Engineer: The target is a DinB-like domain-containing protein from Chloroflexota.

Target sequence: MDVKEFFLERHDNLYSKNIEGLLEPLTHEQIRLRPHPEVNSIAWLLWHISRCADVGMNVFVAVRPQVLDESWLKRLNVSLHDIGTGMNDDDVSDFSQRVDVDALVAYHAAVGQRTGEIVSDLRPEDLNVITDPDEVHELVRQEGLIRENAMWVADNFSGRPKAWFLAQLGLAHNYGHMYEANTVRSLMGIHGG

Starting binder sequence: MEGFTEDQKKALEKIRMLFKDGAPLDRIEELFMLAVSGEMSAKEADDKLTDLIDNNPYSKILQ

Predicted complex (target, then binder):
């Protein structure tokens, strides 16, 4: 097993078995529901996972346009370009009530597919290429990727090898928010099969 | 808000702790980066990640 095989095996589980297991027992209404004011909806968590992976893999690893474009925004019924960090309670609730759930699931799958393609094409030497802080901050502001009250995220993306984006935004962040999503489902009294 | 059982409150608190510095998420990132650097084989890193995921108290909520 090499590093790309390690990533792709975990990535494939997150975008097949894990997501299917999470969503299978849920209706669209349950996916949008916030079971408590301090708890994110599964819809918001899926958006946040997908946005962070889309940005991390396409903007910073591949140096290419995101999957998210005007066509996707229209299908999703959202006008948001950021990754969601820094949203207040009202922002999360408004997003959760407005998003088209079928489009959201399709967007998540499209990000997963593009990420798999990007990582399959990476060479070992690509993994050690370091992000330039000035370029990170320029891209973040130019593309509206991060809210003004969450700009510490841009600092965190600065001076990182591409491998870090795979590790953090491709794996750790995804697992963490998947565990959060399964906890949200459990709080609603719904358990997977 | 009220209405959660003690087990549900414990689960929610564990999720809140996932995103604090030094949390299990840092270990996932670390294992991958150790594999990238060659300080750990990808196989060993993957085995440790499997153990972390399968033995994580949060994974039992997925059942």

Analyst: Every structure and outcome here is computed by a prediction model, with nothing measured in a lab.

Engineer: What does Leu31Ala + Phe32Ala + Leu49Ile do, in the binder's second and third helices?

Analyst: It scores far below the start and cannot be placed reliably on the target. Binder Phe32 normally sits among target Val3, Phe6, Phe7, Leu166, Ala167 and Leu171. Alanine probably leaves that hydrophobic pocket empty, though the other edits may contribute.

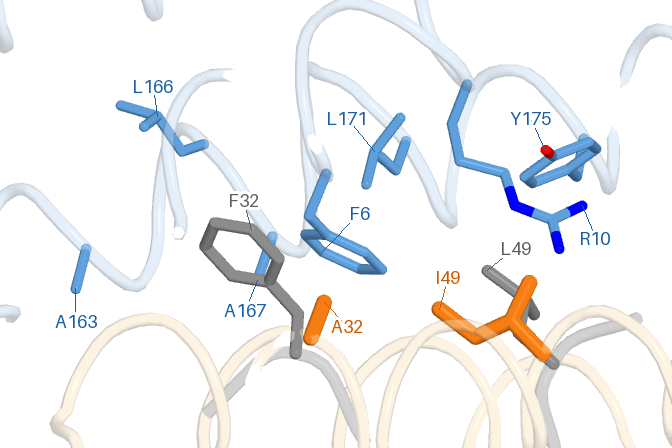
Phe32Ala and Leu49Ile near target Phe6, Arg10 and Leu171, with old side chains gray, new ones orange and target residues blue. The close-ups each come from a single predicted structure, whose polar contacts are dashed; the text counts only contacts that most of the models share.

Engineer: And Arg16Trp + Lys43Arg + Asp46Arg?

Analyst: This is predicted to diminish binding. Tryptophan gives up the first helix's salt bridge to target Glu38. In the third helix, binder Arg46 pairs with target Glu9 but loses aspartate's bonds to target Arg10, while position 43 stays peripheral. Either lost pairing could matter.

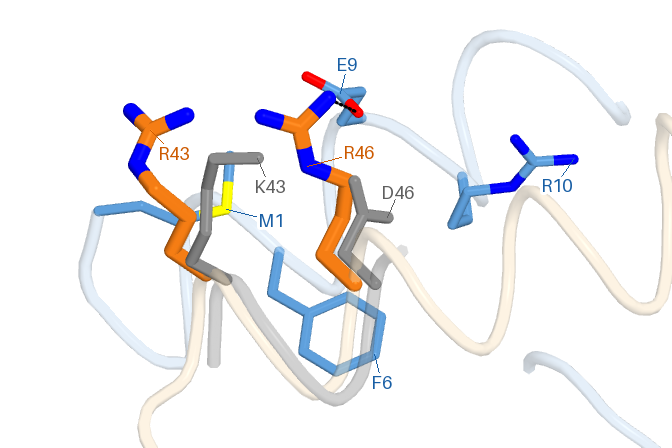
Asp46Arg and Lys43Arg beside target Met1, Phe6, Glu9 and Arg10.

Engineer: What about Ile15Leu + Asp46Ser + Ile53Leu?

Analyst: It scores level with the start, which remains the running best. Serine hydrogen-bonds to target Arg10, giving up the salt bridge but also the like charge near target Glu9. Both leucines preserve the old packing, with binder Leu15 also reaching target Tyr179.

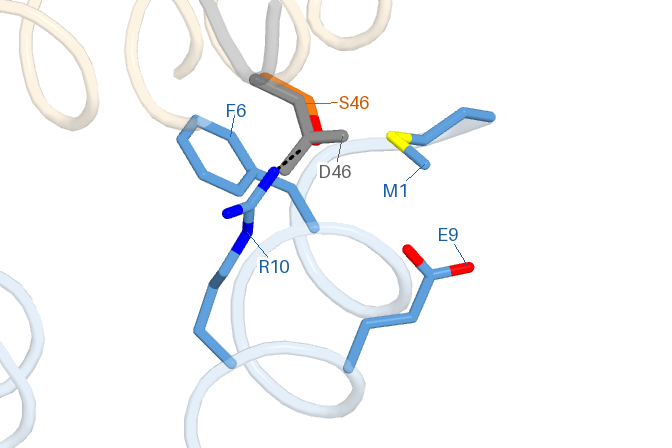
Asp46Ser with target Met1, Phe6, Glu9 and Arg10.

Engineer: How does Ala42Tyr + Thr50Ala + Ile61His fare?

Analyst: It is much less likely to bind, by the model. Tyrosine reaches target Val3 and Phe6, but binder Ala35 loses that phenylalanine, perhaps through crowding. Alanine at 50 removes a hydrogen bond to target Arg10, which could also hurt, despite the tail histidine finding target Tyr179.

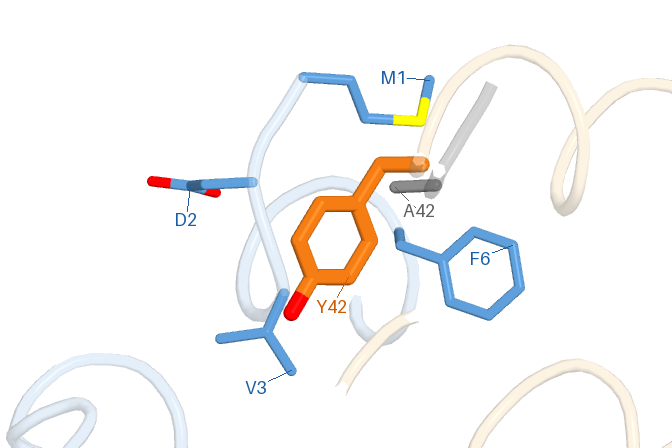
Ala42Tyr against target Met1, Asp2, Val3 and Phe6.

Engineer: What happens with Val36Ala + Leu49Val + Gln63Phe?

Analyst: Predicted binding is essentially unchanged. Valine at 49 still meets target Phe6 and Arg10, so a smaller hydrophobic group seems adequate. Alanine loosens contact with target Ala163, while the terminal phenylalanine picks up target Asn18.

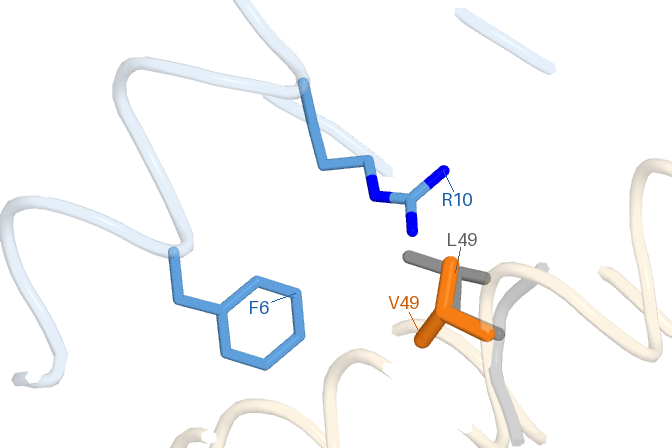
Leu49Val beside target Phe6 and Arg10.

Engineer: And Phe19Leu + Ala45Leu + Leu62Lys?

Analyst: That scores far below the running best, with no dependable binding arrangement. Originally, binder Phe19 lies against target Gly176 and His177, binder Ala45 against target Phe6, and binder Leu62 against target Tyr179. Losing a ring, crowding a small site or adding charge could each be responsible.

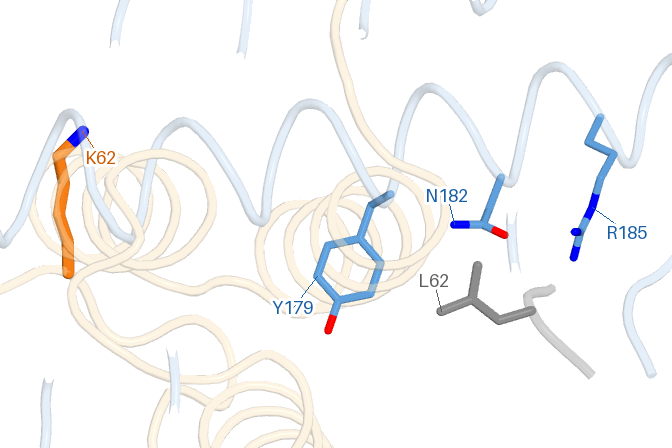
Leu62Lys, laid onto the earlier design's pose, near target Tyr179, Asn182 and Arg185.

Engineer: What does Phe32Arg + Val36Met + Leu62Tyr give?

Analyst: It is predicted to diminish binding sharply, and the binder's placement is again uncertain. A charged arginine likely suits the greasy pocket around target Phe6 and Leu171 poorly. The larger side chains at binder positions 36 and 62 cannot be judged separately.

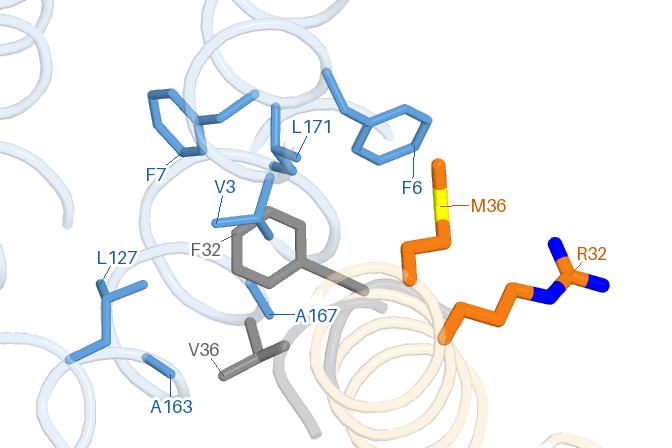
Phe32Arg and Val36Met near target Phe6, Phe7, Leu127, Ala163 and Leu171.

Engineer: How about Glu29Gln + Leu31Phe + Phe32Val, all in the second helix?

Analyst: The variant scores far below the running best. Valine retains target Phe6, Ala167 and Leu171 but misses Val3, Phe7 and Leu166, suggesting that hydrophobicity without reach is insufficient. Glutamine also loses the hydrogen bond to target Trp164, and binder Phe31 finds no lasting partner.

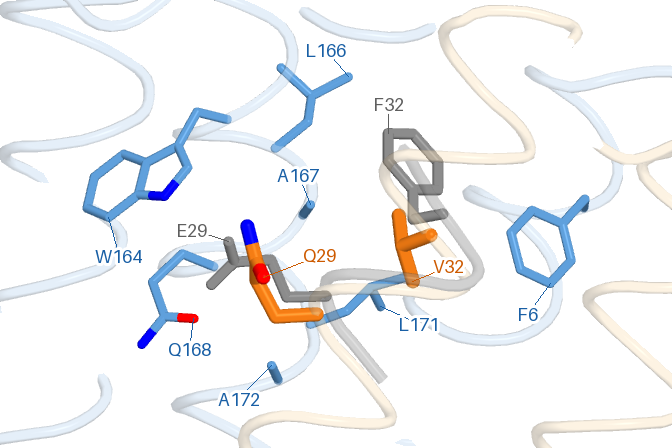
Phe32Val and Glu29Gln with target Phe6, Trp164, Ala167, Gln168 and Leu171.

Engineer: What about Phe4Leu + Pro24Phe + Asp46Ser?

Analyst: This is predicted to boost binding greatly, and all three edits carry forward into the new running best. Binder Phe24, in the second helix, rests against target Tyr179, where proline made no stable contact. Leucine keeps the contact with target His36, and serine hydrogen-bonds to target Arg10. Since Asp46Ser also appeared in a neutral variant, the new aromatic contact is a plausible cause, though not an isolated one.

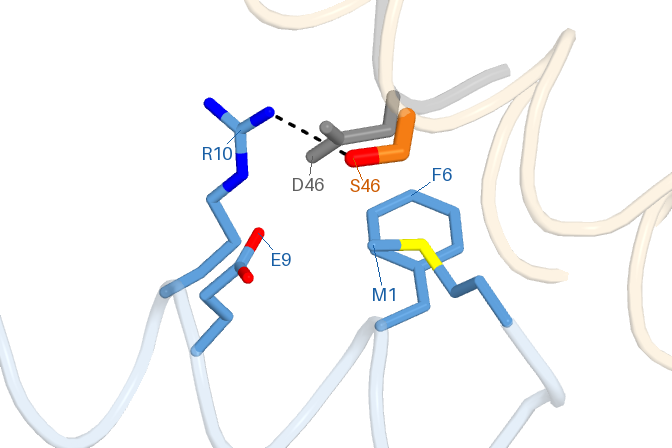
Asp46Ser among target Met1, Phe6, Glu9 and Arg10.

Engineer: On that design, what does Leu12Val + Ile53Lys + Lys60Pro do?

Analyst: It scores about even with the running best and is not kept. Valine holds target Leu187 but releases Val39. Binder Lys53 hydrogen-bonds to target Tyr175, perhaps offsetting repulsion from target Arg10. Position 60 stays off the interface.

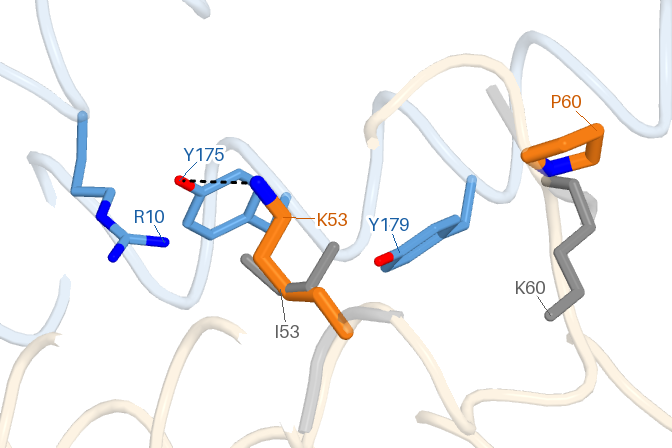
Ile53Lys and Lys60Pro with target Arg10, Tyr175 and Tyr179.

Engineer: And Leu12Ile + Leu18Arg + Glu29Leu?

Analyst: By the model, it is far less likely to bind. In the first helix, arginine abandons leucine's packing against target Gly176 and Tyr179, and isoleucine loses target Val39. Binder Leu29 still touches target Trp164 but cannot hydrogen-bond to it. Both variants lacking that bond through an edit at 29 fare badly, though neither isolates it.

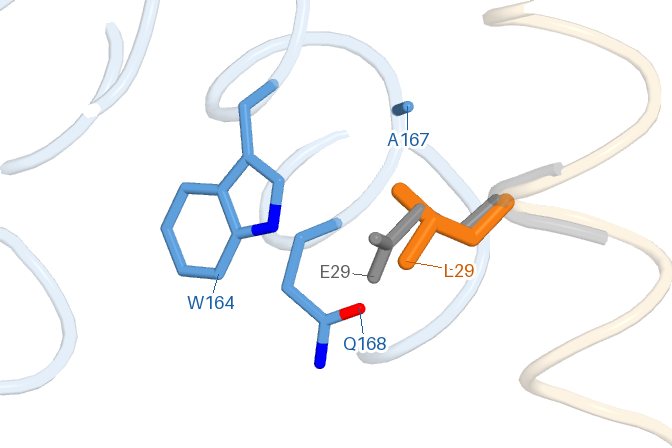
Glu29Leu beside target Trp164, Ala167 and Gln168.

Engineer: How does Ile15Arg + Ser59Thr + Ile61Ser compare?

Analyst: It scores below the running best. Arginine gains a salt bridge to target Glu180 and a hydrogen bond to target Glu38's backbone, but leaves target Tyr179. In the tail, threonine keeps that tyrosine contact, while serine swaps packing on target Asn182 for a hydrogen bond. The polar gains may not repay the lost packing.

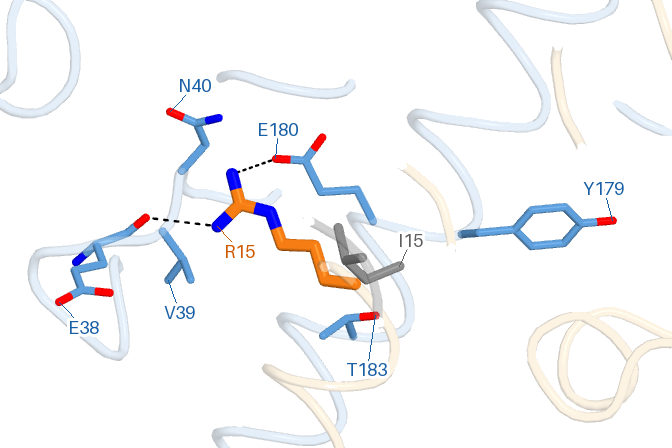
Ile15Arg near target Glu38, Tyr179, Glu180 and Thr183.

Engineer: What comes of Leu4Ile + Ile15Ala + Phe32Val?

Analyst: It is predicted to diminish binding greatly. Isoleucine still meets target His36, but alanine retains only target Thr183, and valine only target Phe6 and Ala167. Shrinking both side chains probably leaves gaps along the first and second helices.

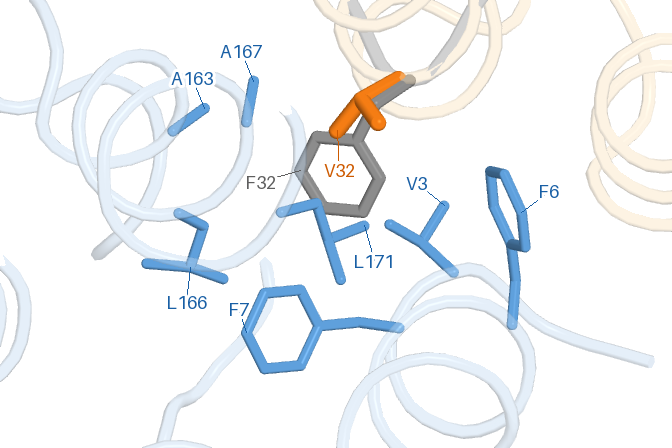
Phe32Val with target Val3, Phe6, Phe7, Leu166, Ala167 and Leu171.

Engineer: And Phe19Glu + Leu31Ile + Lys43Arg?

Analyst: This scores far below the running best. Glutamate removes the ring from target Gly176 and His177 and brings negative charge close to target Glu180, the likeliest problem. Binder Ile31 remains marginal, and Arg43 gains contact with target Met1.

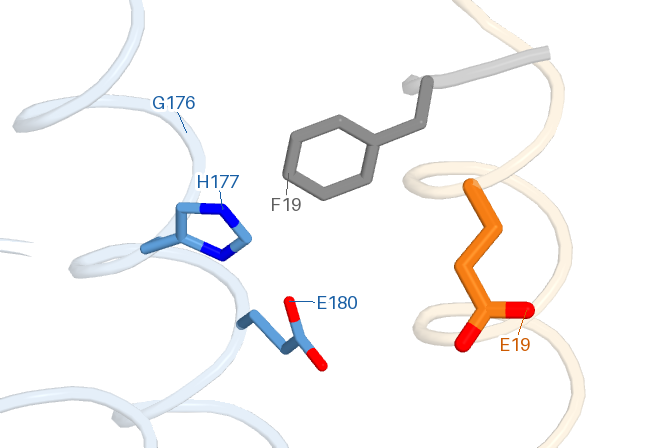
Phe19Glu beside target Gly176, His177 and Glu180.

Engineer: What about Leu25Ile + Ala45Gly + Ser46Arg?

Analyst: The model makes it less likely to bind. Isoleucine preserves contact with target Ala172 and Gly176. Glycine mostly loses target Phe6 and may loosen the third helix. Arginine again gains target Glu9 at the expense of target Arg10, apparently a poor exchange.

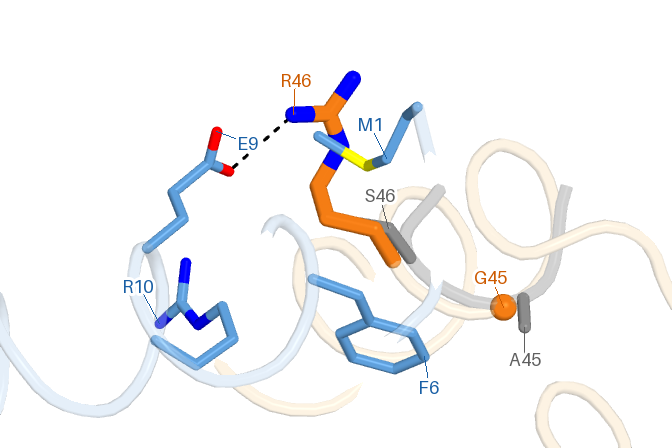
Ser46Arg and Ala45Gly with target Met1, Phe6, Glu9 and Arg10.

Engineer: How does Met1Ser + Glu2Gly + Ile15Tyr do?

Analyst: It is predicted to diminish binding. The binder's N-terminal loop lets go of target His36 and Glu38. Tyrosine hydrogen-bonds to target Glu180 and the backbone of Asn40, but loses target Tyr179. Either the detached loop or the bulkier ring could be responsible.

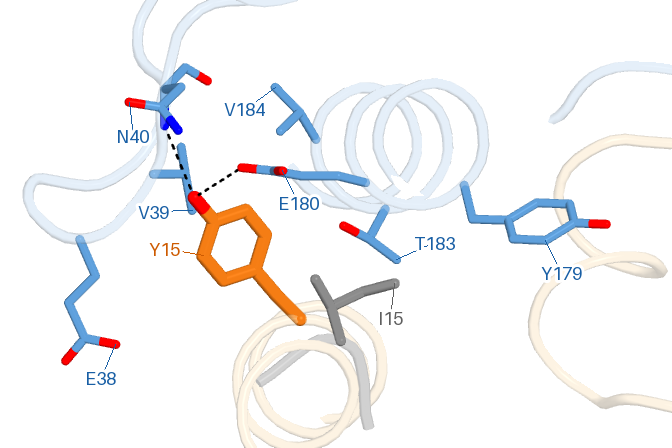
Ile15Tyr among target Val39, Asn40, Tyr179, Glu180, Thr183 and Val184.

Engineer: And Ala11Lys + Leu12Val + Leu18Met, all in the first helix?

Analyst: It scores above the running best and replaces it, carrying all three edits forward. Alanine only grazed target Thr183, whereas lysine lies along target Ser186 and Leu187 and hydrogen-bonds to the serine. Methionine keeps target Gly176 and Tyr179, and valine keeps target Leu187. The lysine's reach plausibly helps, though the edits share the credit.

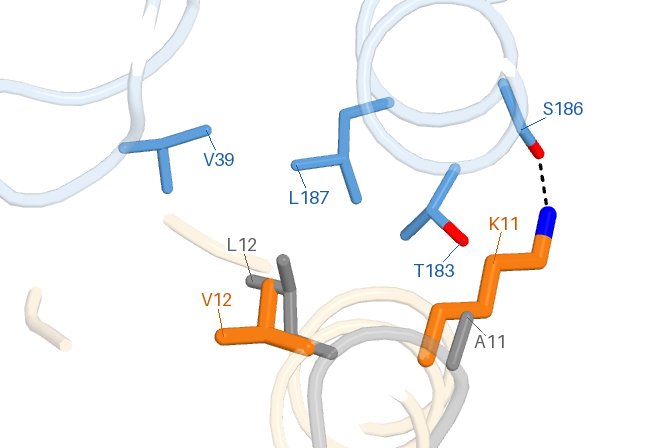
Leu12Val and Ala11Lys with target Val39, Thr183, Ser186 and Leu187.

Engineer: What does Lys11Glu + Leu25Ala + Ile53Phe do?

Analyst: It scores below the running best. Glutamate loses target Ser186 and Leu187, and alanine withdraws from target Gly176, while phenylalanine keeps target Tyr175. Binder Glu29 also loses its hydrogen bond to target Trp164, so the second helix may be less well seated.

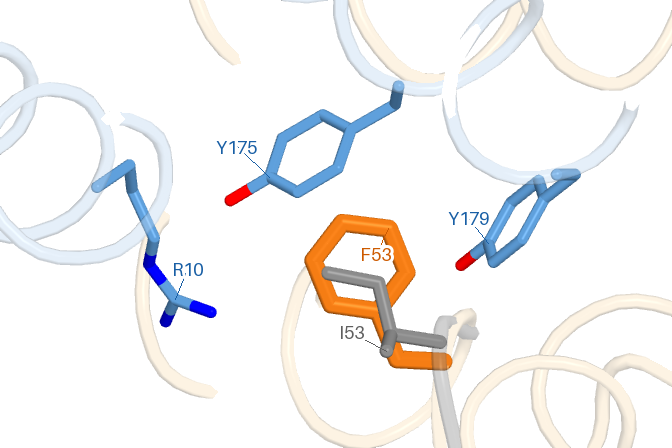
Ile53Phe near target Arg10, Tyr175 and Tyr179.

Engineer: Which design is best overall?

Analyst: The one carrying Phe4Leu + Ala11Lys + Leu12Val + Leu18Met + Pro24Phe + Asp46Ser. It scores far above the start, with a confidently predicted interface.

Final sequence: MEGLTEDQKKKVEKIRMMFKDGAFLDRIEELFMLAVSGEMSAKEASDKLTDLIDNNPYSKILQ

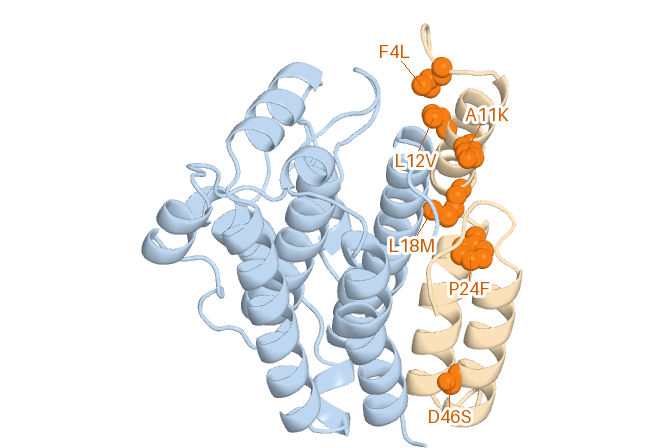
The final complex, with the target pale blue, the binder pale orange and side chains that differ from the start as orange spheres.

Engineer: What does this target want from a binder?

Analyst: The predictions favor hydrophobic packing bordered by hydrogen bonds, although edits always come in groups, so single-position preferences are inferences. Binder Phe32 fills the pocket around target Phe6, Phe7 and Leu171, and Phe19 covers target Gly176 and His177. Around target Tyr179, the binder does well with an aromatic ring at 24 and aliphatic side chains at 15 and 18. Alanine suits binder positions 42 and 45, close to target Phe6.

Among polar contacts, the predictions favor binder Glu29 for target Trp164, Lys11 for target Ser186, and Ser46 and Thr50 for target Arg10. Binder positions 12, 49 and 53 appear more tolerant. They disfavor shrinking or charging binder Phe19 and Phe32, placing arginine at 15, 18 or 46, and trading established packing for extra polar bonds.